Engineer: The target is a Mov34/MPN/PAD-1 family protein from Clostridium, and the sequence may be only one domain of it. The binder is a 64-residue minibinder.
Target sequence: MKDVVYVDLKYRIDDINFIINKDVIIKLNEYKQKYYSDPESGGLLLGRTDIHGNTKIIDITVPLEGDIQSRFRFLRKSNKHKDILAEAKKRCLYFKGNWHTHPINIPNPSWVDIMSWRKTLKNCKPGESRYAFFIIIGIAEIRVWSGDINTKEIKEAKLI
Starting binder sequence: QISEELLEAMREMLEVGKKEAREYKRNGRSPEFEEMVYEVLEDWGYEVTDEVKEMLKKYMEQLD

Computed backbone of the complex, before any changes:
């Protein structure tokens, strides 16, 4: 592996920014699904949104004992995820969406991913945030989608 | 008897996954797609009864 310099990744959705902190990028790359036979990993996105709607991901959760990790899906089944969210809130870090891995250079969401994202949006409380974000970690690229909590529209954010 | 919530979830799932369902059927692998549907339904807290399985099997048989 080459010496890699990690920097924040910045994406655009309409007139707002979505930023992944470099420390989070390092963490996500540790879970990269290099081979098709590797289990899918995933977790929650934790961060803050400013008054202008710009969101920065500062931390993530990672797979926990009791979670389901298979070749085609990751399911957060452990009841410890709620405790982690409560502790994150004490650090002023809030739920912003989720992430998972694909063993593909440039990842696309599967039909299972789309259904899971729709369910996540249905469970979000109106008025707390406008968007939830969904990250897929591929072998070569990290791709991001936004979901509008009110309209349920899902669209890809553009890397900038 | 299948709940209205489960019926709606199945309808949405099959609409979103229709392309994949067709691909699996074309390759003679319908049971693999069906198993994926059962796993997702169970993940979401639904009981996958024989009635649910028969409904999906009929859908796959009629899928063009």
């Amino acid at each position: 592996m080459k010496d890699v310099v990690y920097v924040d990744l910045k994406y655009r959705i309409d007139d707002i920014n979505f930023i992944i902190n470099k420390d989070v990028i390092i963490k996500l790359n540790e879970y990269k699904q290099k081979y098709y036979s590797d289990p899918e990993s995933g977790g929650l996105l934790l961060g803050r949104t400013d008054i202008h709607g710009n969101t920065k991901i500062i931390d993530i959760t990672v797979p926990l004992e009791g979670d389901i990790q298979s070749r085609f899906r990751f399911l957060r089944k452990s009841n410890k995820h709620k405790d982690i969210l409560a502790e994150a809130k004490k650090r002023c870090l809030y739920f912003k969406g989720n992430w998972h891995t694909h063993p593909i250079n440039i990842p696309n969401p599967s039909w299972v991913d789309i259904m899971s994202w729709r369910k996540t949006l249905k469970n979000c409380k109106p008025g707390e945030s406008r968007y939830a974000f969904f990250i897929i970690i591929g072998i070569a690229e990290i791709r991001v989608w936004s979901g509008d909590i009110n309209t349920k529209e899902i669209k890809e954010a553009k890397l900038i | 008897q299948i709940s209205e919530e489960l019926l709606e979830a199945m309808r949405e799932m099959l609409e979103v996954g229709k392309k994949e369902a067709r691909e699996y059927k074309r390759n003679g692998r319908s049971p693999e797609f069906e198993e994926m549907v059962y796993e997702v339904l169970e993940d979401w807290g639904y009981e996958v009864t024989d009635e649910v399985k028969e409904m999906l099997k009929k859908y796959m048989e009629q899928l063009d």
What does the site look like?

Analyst: Both structures and outcomes here are computed; nothing has been measured. The site is mostly one target helix, with Trp111, Val112, Ile114 and Met115 offering a greasy surface and Arg118, Lys119 and Lys122 adding positive charge. Target strands contribute Arg73 and Leu75.

The binder meets it with two helices. Its Met13, Val16, Glu20, Phe33, Met36 and Val37 all touch the target's Trp111. Around them, binder Glu12 forms salt bridges with Arg118 and Lys122, Glu39 and Asp43 pair with Arg73, and Trp44 lies against Met115 and Lys119.

Engineer: The starting design is the first template. What does methionine 36 to tyrosine do, on the binder's second helix?

Analyst: It is expected to reduce affinity. Met36 rests on the target's Phe72 and Trp111, whereas Tyr36 has no reliably modelled position, so its contacts can't be read. A bulky, rigid ring may fit less easily here than flexible methionine. The template is unchanged.

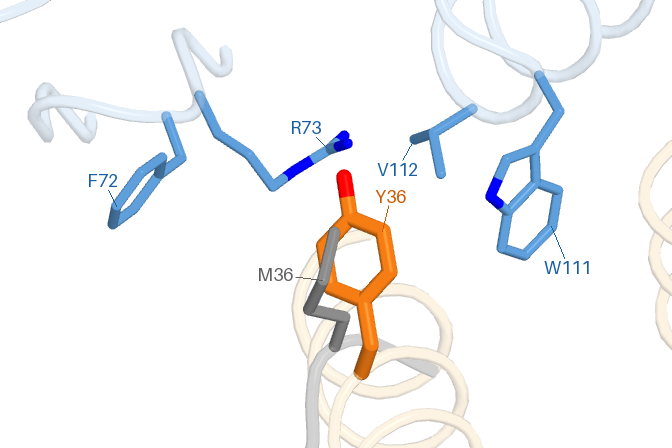
Methionine 36 to tyrosine, with the old side chain in gray, the new one in orange, and the target's Phe72, Arg73, Trp111 and Val112 in blue. Throughout, dashed lines are the polar contacts of just the one model drawn; the description keeps to bonds found in a majority of the models.

Engineer: Next, valine 16 to alanine, on the first helix.

Analyst: Computed binding goes down sharply. Val16 touches the target's Trp111, Ile114 and Met115 together. Alanine is also nonpolar but smaller, and probably fills too little of that space; the model gives no dependable placement for it. Val16 stays.

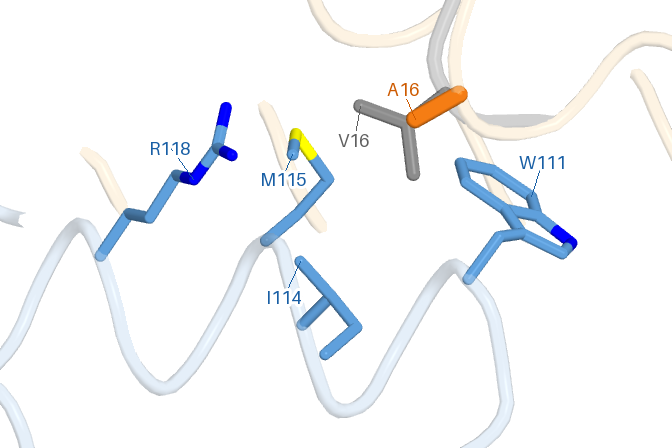
Valine 16 to alanine, shown with the target's Trp111, Ile114, Met115 and Arg118.

Engineer: And glutamate 39 to tryptophan, on the second helix?

Analyst: This design comes out ahead in the prediction and becomes the template. Glu39's salt bridge with the target's Arg73 gives way to Trp39 lying against the same arginine, a pairing that aromatic rings often make well. Nearby contacts move too: binder Val40 now reaches Trp111 and Met115, and Asp43 pairs with Lys119 instead of touching Arg73. Glu12 loses Lys122, and Met13 loses Trp111.

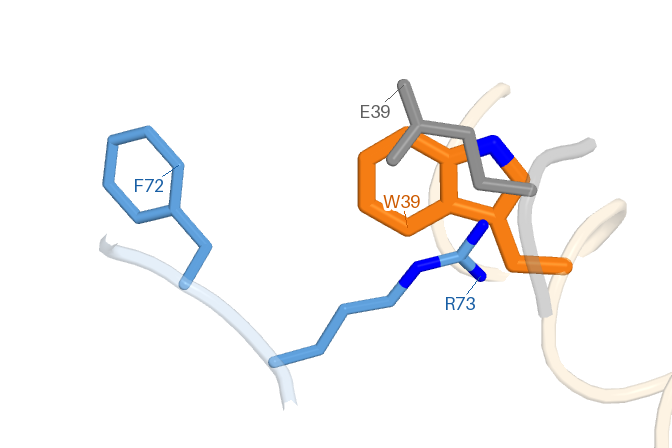
Glutamate 39 to tryptophan, shown with the target's Phe72 and Arg73.

Engineer: With Trp39 in place, what about methionine 36 to glutamine?

Analyst: The model favors it, and Gln36 joins the template. In this template Met36 touches only the target's Trp111. Gln36 keeps that contact, adds a hydrogen bond to Trp111 and reaches Val112, while binder Met13 regains Trp111. A side chain that is both flexible and polar probably suits this spot.

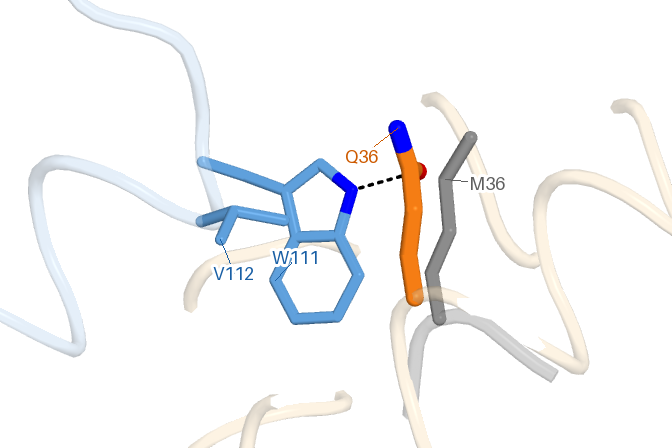
Methionine 36 to glutamine, shown with the target's Trp111 and Val112.

Engineer: Then aspartate 43 to glutamate, which keeps the charge but lengthens the side chain.

Analyst: Predicted affinity is about level, so the template keeps Asp43. The aspartate pairs with the target's Lys119 by a salt bridge and a hydrogen bond from its own backbone. Glu43 instead touches and hydrogen-bonds to Ser116. One set of polar contacts seems to replace the other at little net cost.

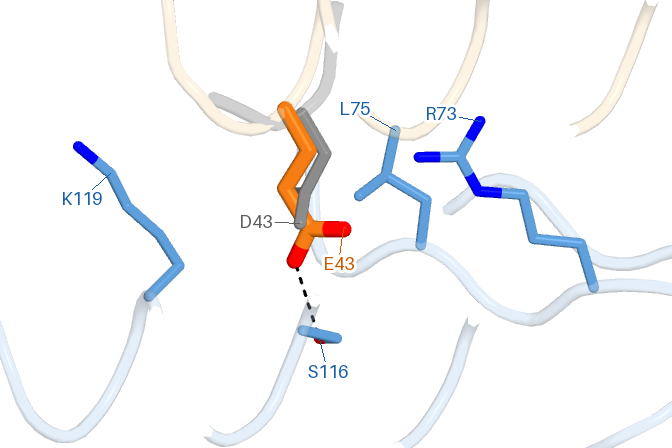
Aspartate 43 to glutamate, shown with the target's Arg73, Leu75, Ser116 and Lys119.

Engineer: How about methionine 13 to glutamate, on the first helix?

Analyst: It is much less likely to bind, by the model. Met13 sits against the target's Trp111 and Met115, both largely nonpolar, and a charged group is probably a poor match for them. Glu13 has no trustworthy pose. Met13 remains.

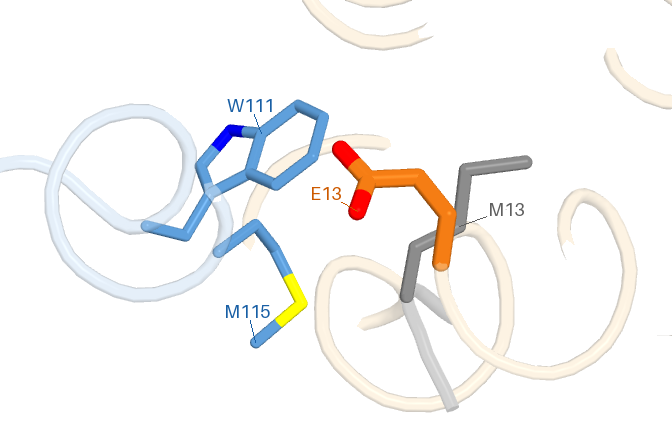
Methionine 13 to glutamate, shown with the target's Trp111 and Met115.

Engineer: Now three edits at once: glycine 17 to alanine, tryptophan 39 back to glutamate, and lysine 57 to alanine.

Analyst: Together they are expected to enhance affinity, and all three enter the template. Gly17 has only a marginal contact with the target's Trp111; Ala17 makes a fuller one. Trp39 gives up Phe72 and Arg73, and Glu39 restores the salt bridge with Arg73. Position 57 has no lasting target contact either way, and Glu12 no longer touches Met115. The added methyl at 17 may help, but nothing here separates the three contributions.

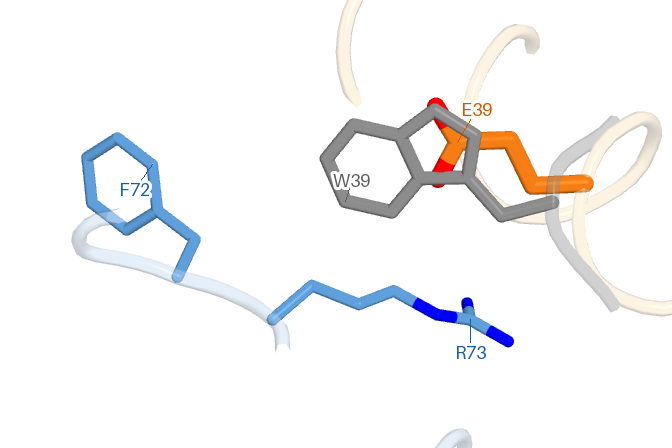
Tryptophan 39 to glutamate, shown with the target's Phe72 and Arg73.

Engineer: Does glutamate 20 to methionine, also facing Trp111, change much?

Analyst: Yes, the design falls far behind in the prediction. Glu20 lies against the target's Trp111, and Met20 cannot be placed with confidence. Methionine could in principle touch a tryptophan too, so the contacts don't explain the drop. Losing a negative charge near a basic site may contribute. Glu20 stays.

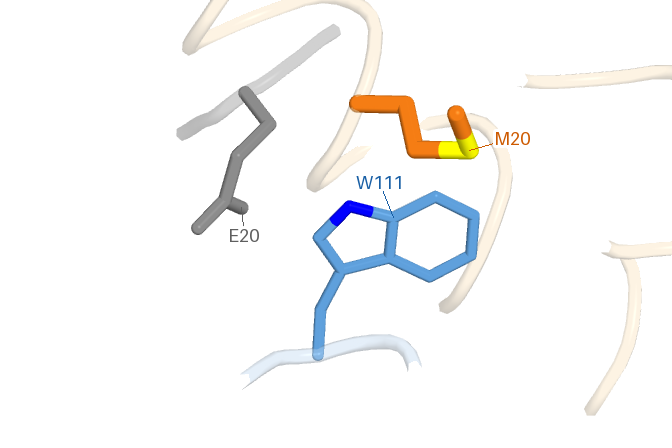
Glutamate 20 to methionine, with the variant laid onto the earlier design's pose and the target's Trp111 shown.

Engineer: Back at position 36, what about glutamine to lysine?

Analyst: Computed binding drops heavily, although Lys36 still touches the target's Trp111 and Val112. What disappears is next door: binder Asp43 loses both its salt bridge and its backbone hydrogen bond to Lys119. A positive charge added beside a positively charged site is a likely reason. Gln36 is retained.

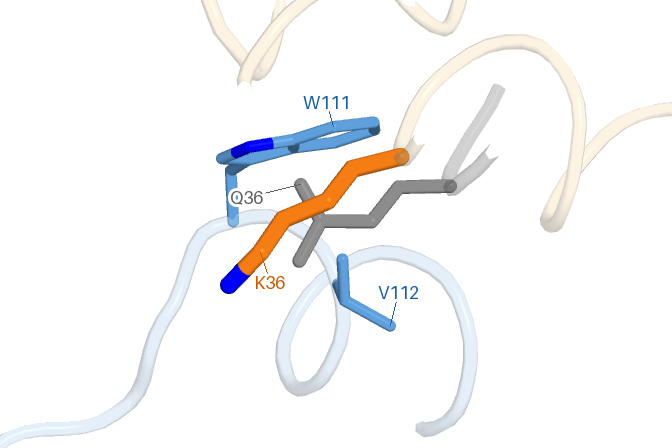
Glutamine 36 to lysine, shown with the target's Trp111 and Val112.

Engineer: Another group: leucine 14 to phenylalanine, lysine 18 to arginine, and aspartate 64 to glutamine.

Analyst: The prediction barely moves, and the template stands. None of these positions has a lasting target contact before or after, the first two being on helix 1 and the third in a loop. That fits the flat result, though small opposing effects could be hidden in the group.

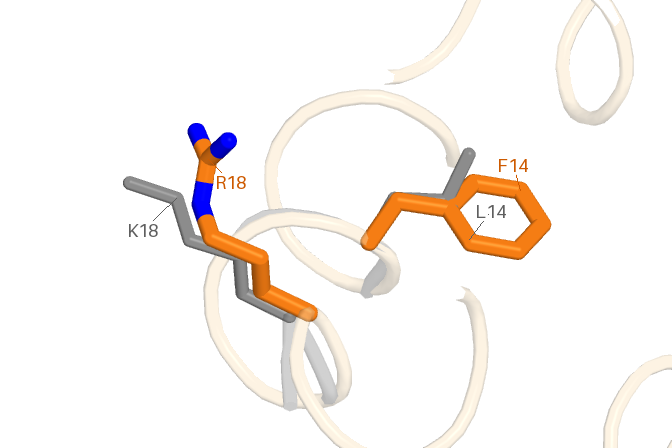
Leucine 14 to phenylalanine and lysine 18 to arginine, with no target residue close enough to be drawn.

Engineer: Phenylalanine 33 to tyrosine adds just a hydroxyl. Does that matter?

Analyst: By the model, a great deal: the design is far less likely to bind. Phe33 and Tyr33 both lie against the target's Trp111, so the listed contact doesn't explain the loss. The hydroxyl may be left without a good polar partner. Phe33 is kept.

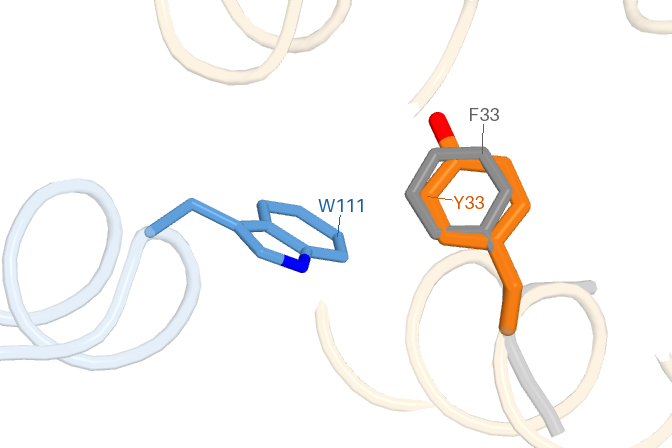
Phenylalanine 33 to tyrosine, shown with the target's Trp111.

Engineer: And glutamate 39 to leucine?

Analyst: It is expected to reduce affinity severely. Leu39 still touches the target's Arg73 but cannot form Glu39's salt bridge, and binder Trp44 loses its contact with Arg118. Leucine offers arginine neither a charge nor an aromatic ring, which may be why it fares worse than the other residues seen here. Glu39 stays.

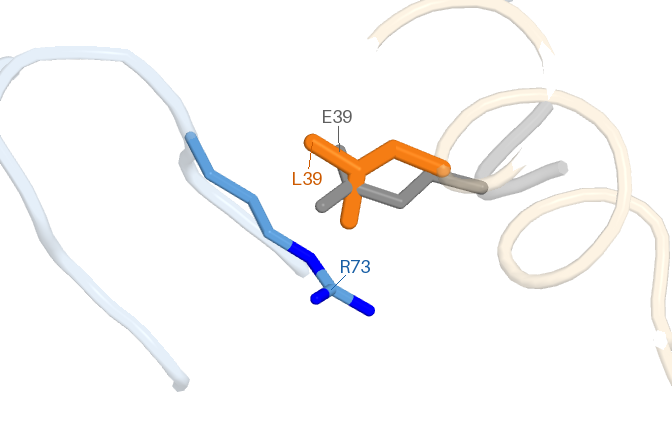
Glutamate 39 to leucine, shown with the target's Arg73.

Engineer: Tyrosine 46 to methionine, in a loop?

Analyst: This one lands far behind the template, even though it gains a contact. Tyr46 has no lasting hold on the target, while Met46 touches Trp111. Yet the whole pose shifts, and Glu12 loses its salt bridge with Arg118. Drawing a new greasy side chain onto Trp111 may disturb the better arrangement. Tyr46 remains.

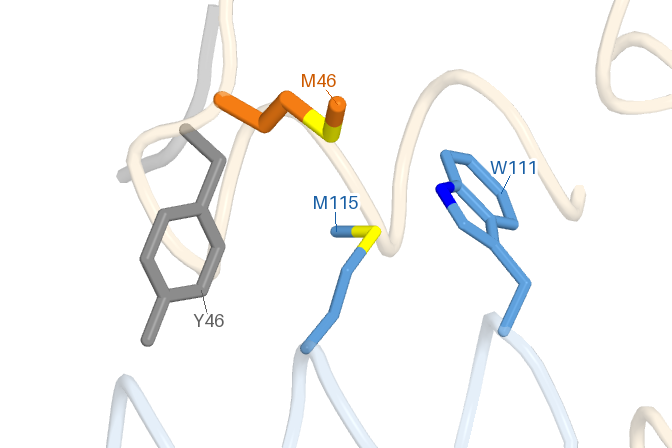
Tyrosine 46 to methionine, with the old binder laid onto the new pose and the target's Trp111 and Met115 shown.

Engineer: Three together again: methionine 13 to glutamine, glutamine 36 to histidine, and glutamate 39 to isoleucine.

Analyst: Predicted affinity collapses, and none of the three new side chains has a confident position. The edits replace a greasy contact with Trp111 and Met115, a polar residue on Trp111 and Val112, and the salt bridge with Arg73. Any of these changes could do harm, but the result can't be assigned to one. The template is unchanged.

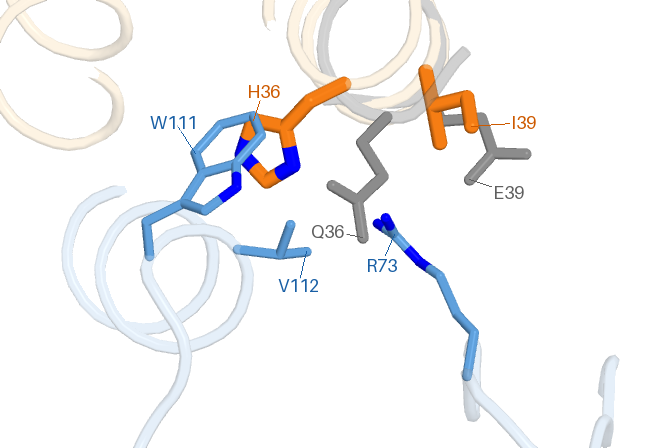
Glutamine 36 to histidine and glutamate 39 to isoleucine, with the variant laid onto the earlier design's pose and the target's Arg73, Trp111 and Val112 shown.

Engineer: What if glutamine 36 becomes valine?

Analyst: Computed binding goes down by a wide margin. Gln36 spans the target's Trp111 and Val112; Val36 is shorter, nonpolar and not reliably placed. Losing both reach and polarity is a plausible cause. Gln36 holds its place.

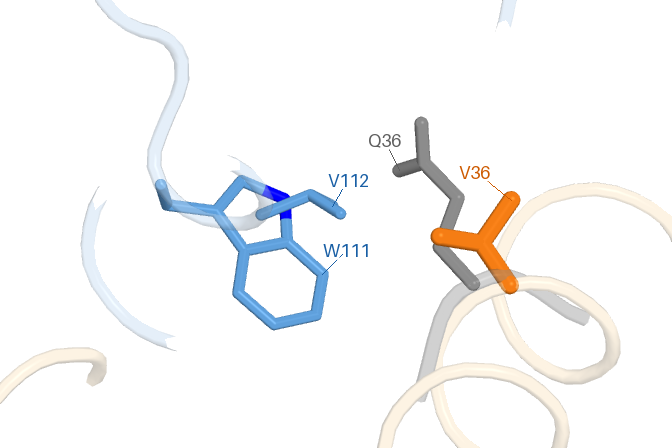
Glutamine 36 to valine, with the variant laid onto the earlier design's pose and the target's Trp111 and Val112 shown.

Engineer: And valine 40 to isoleucine, a slightly larger greasy residue?

Analyst: It comes out far behind in the prediction. Both side chains touch the target's Trp111, Val112 and Met115, but the neighbors suffer: Asp43 loses its salt bridge with Lys119, and Trp44 loses its hydrogen bond to the backbone of Met115. The extra bulk may crowd a tight fit. Val40 stays.

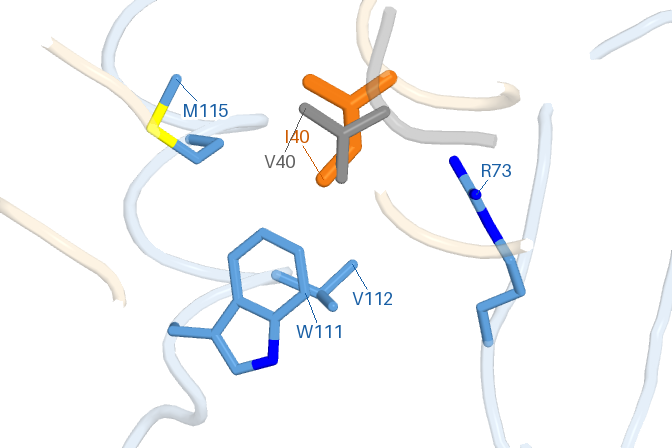
Valine 40 to isoleucine, shown with the target's Arg73, Trp111, Val112 and Met115.

Engineer: Which design is the overall best?

Analyst: The template carrying Ala17, Gln36 and Ala57, with the original Glu39 back in place. It is predicted to bind far better than the starting design, through a confidently modelled interface.
Final binder sequence: QISEELLEAMREMLEVAKKEAREYKRNGRSPEFEEQVYEVLEDWGYEVTDEVKEMLAKYMEQLD

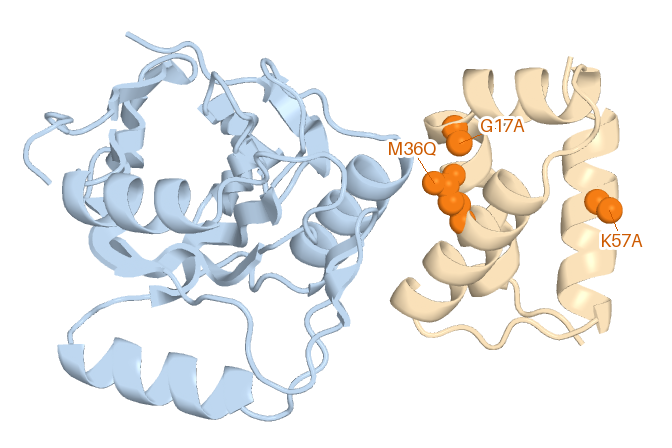
The whole final complex, with the target in pale blue, the binder in pale orange, and the side chains that differ from the start as orange spheres.

Engineer: So what does this target want from a binder?

Analyst: The predictions favor a close-fitting greasy core around the target's Trp111 and Met115. Met13, Val16, Phe33 and Val40 carry much of it: charge at 13, a smaller residue at 16, a hydroxyl at 33 and extra bulk at 40 all score much worse. Val37 and Trp44 also make contacts there, but are never varied.

Position 36 favors flexible, uncharged and polar glutamine; tyrosine, lysine and valine all lose ground. Alanine at 17 looks reasonable, though its benefit is never isolated.

Around the core, acids suit the target's basic residues. Glu12 meets Arg118 and Lys122, while position 43 accepts aspartate or glutamate. Glu39 pairs with Arg73; tryptophan also does well there in an earlier template, but leucine does not. Glu20 is worth keeping, though its contacts don't say why.

The predictions advise against adding positive charge at 36, or a greasy residue at 46 that pulls the pose away. A new contact is no gain if its neighbors lose theirs.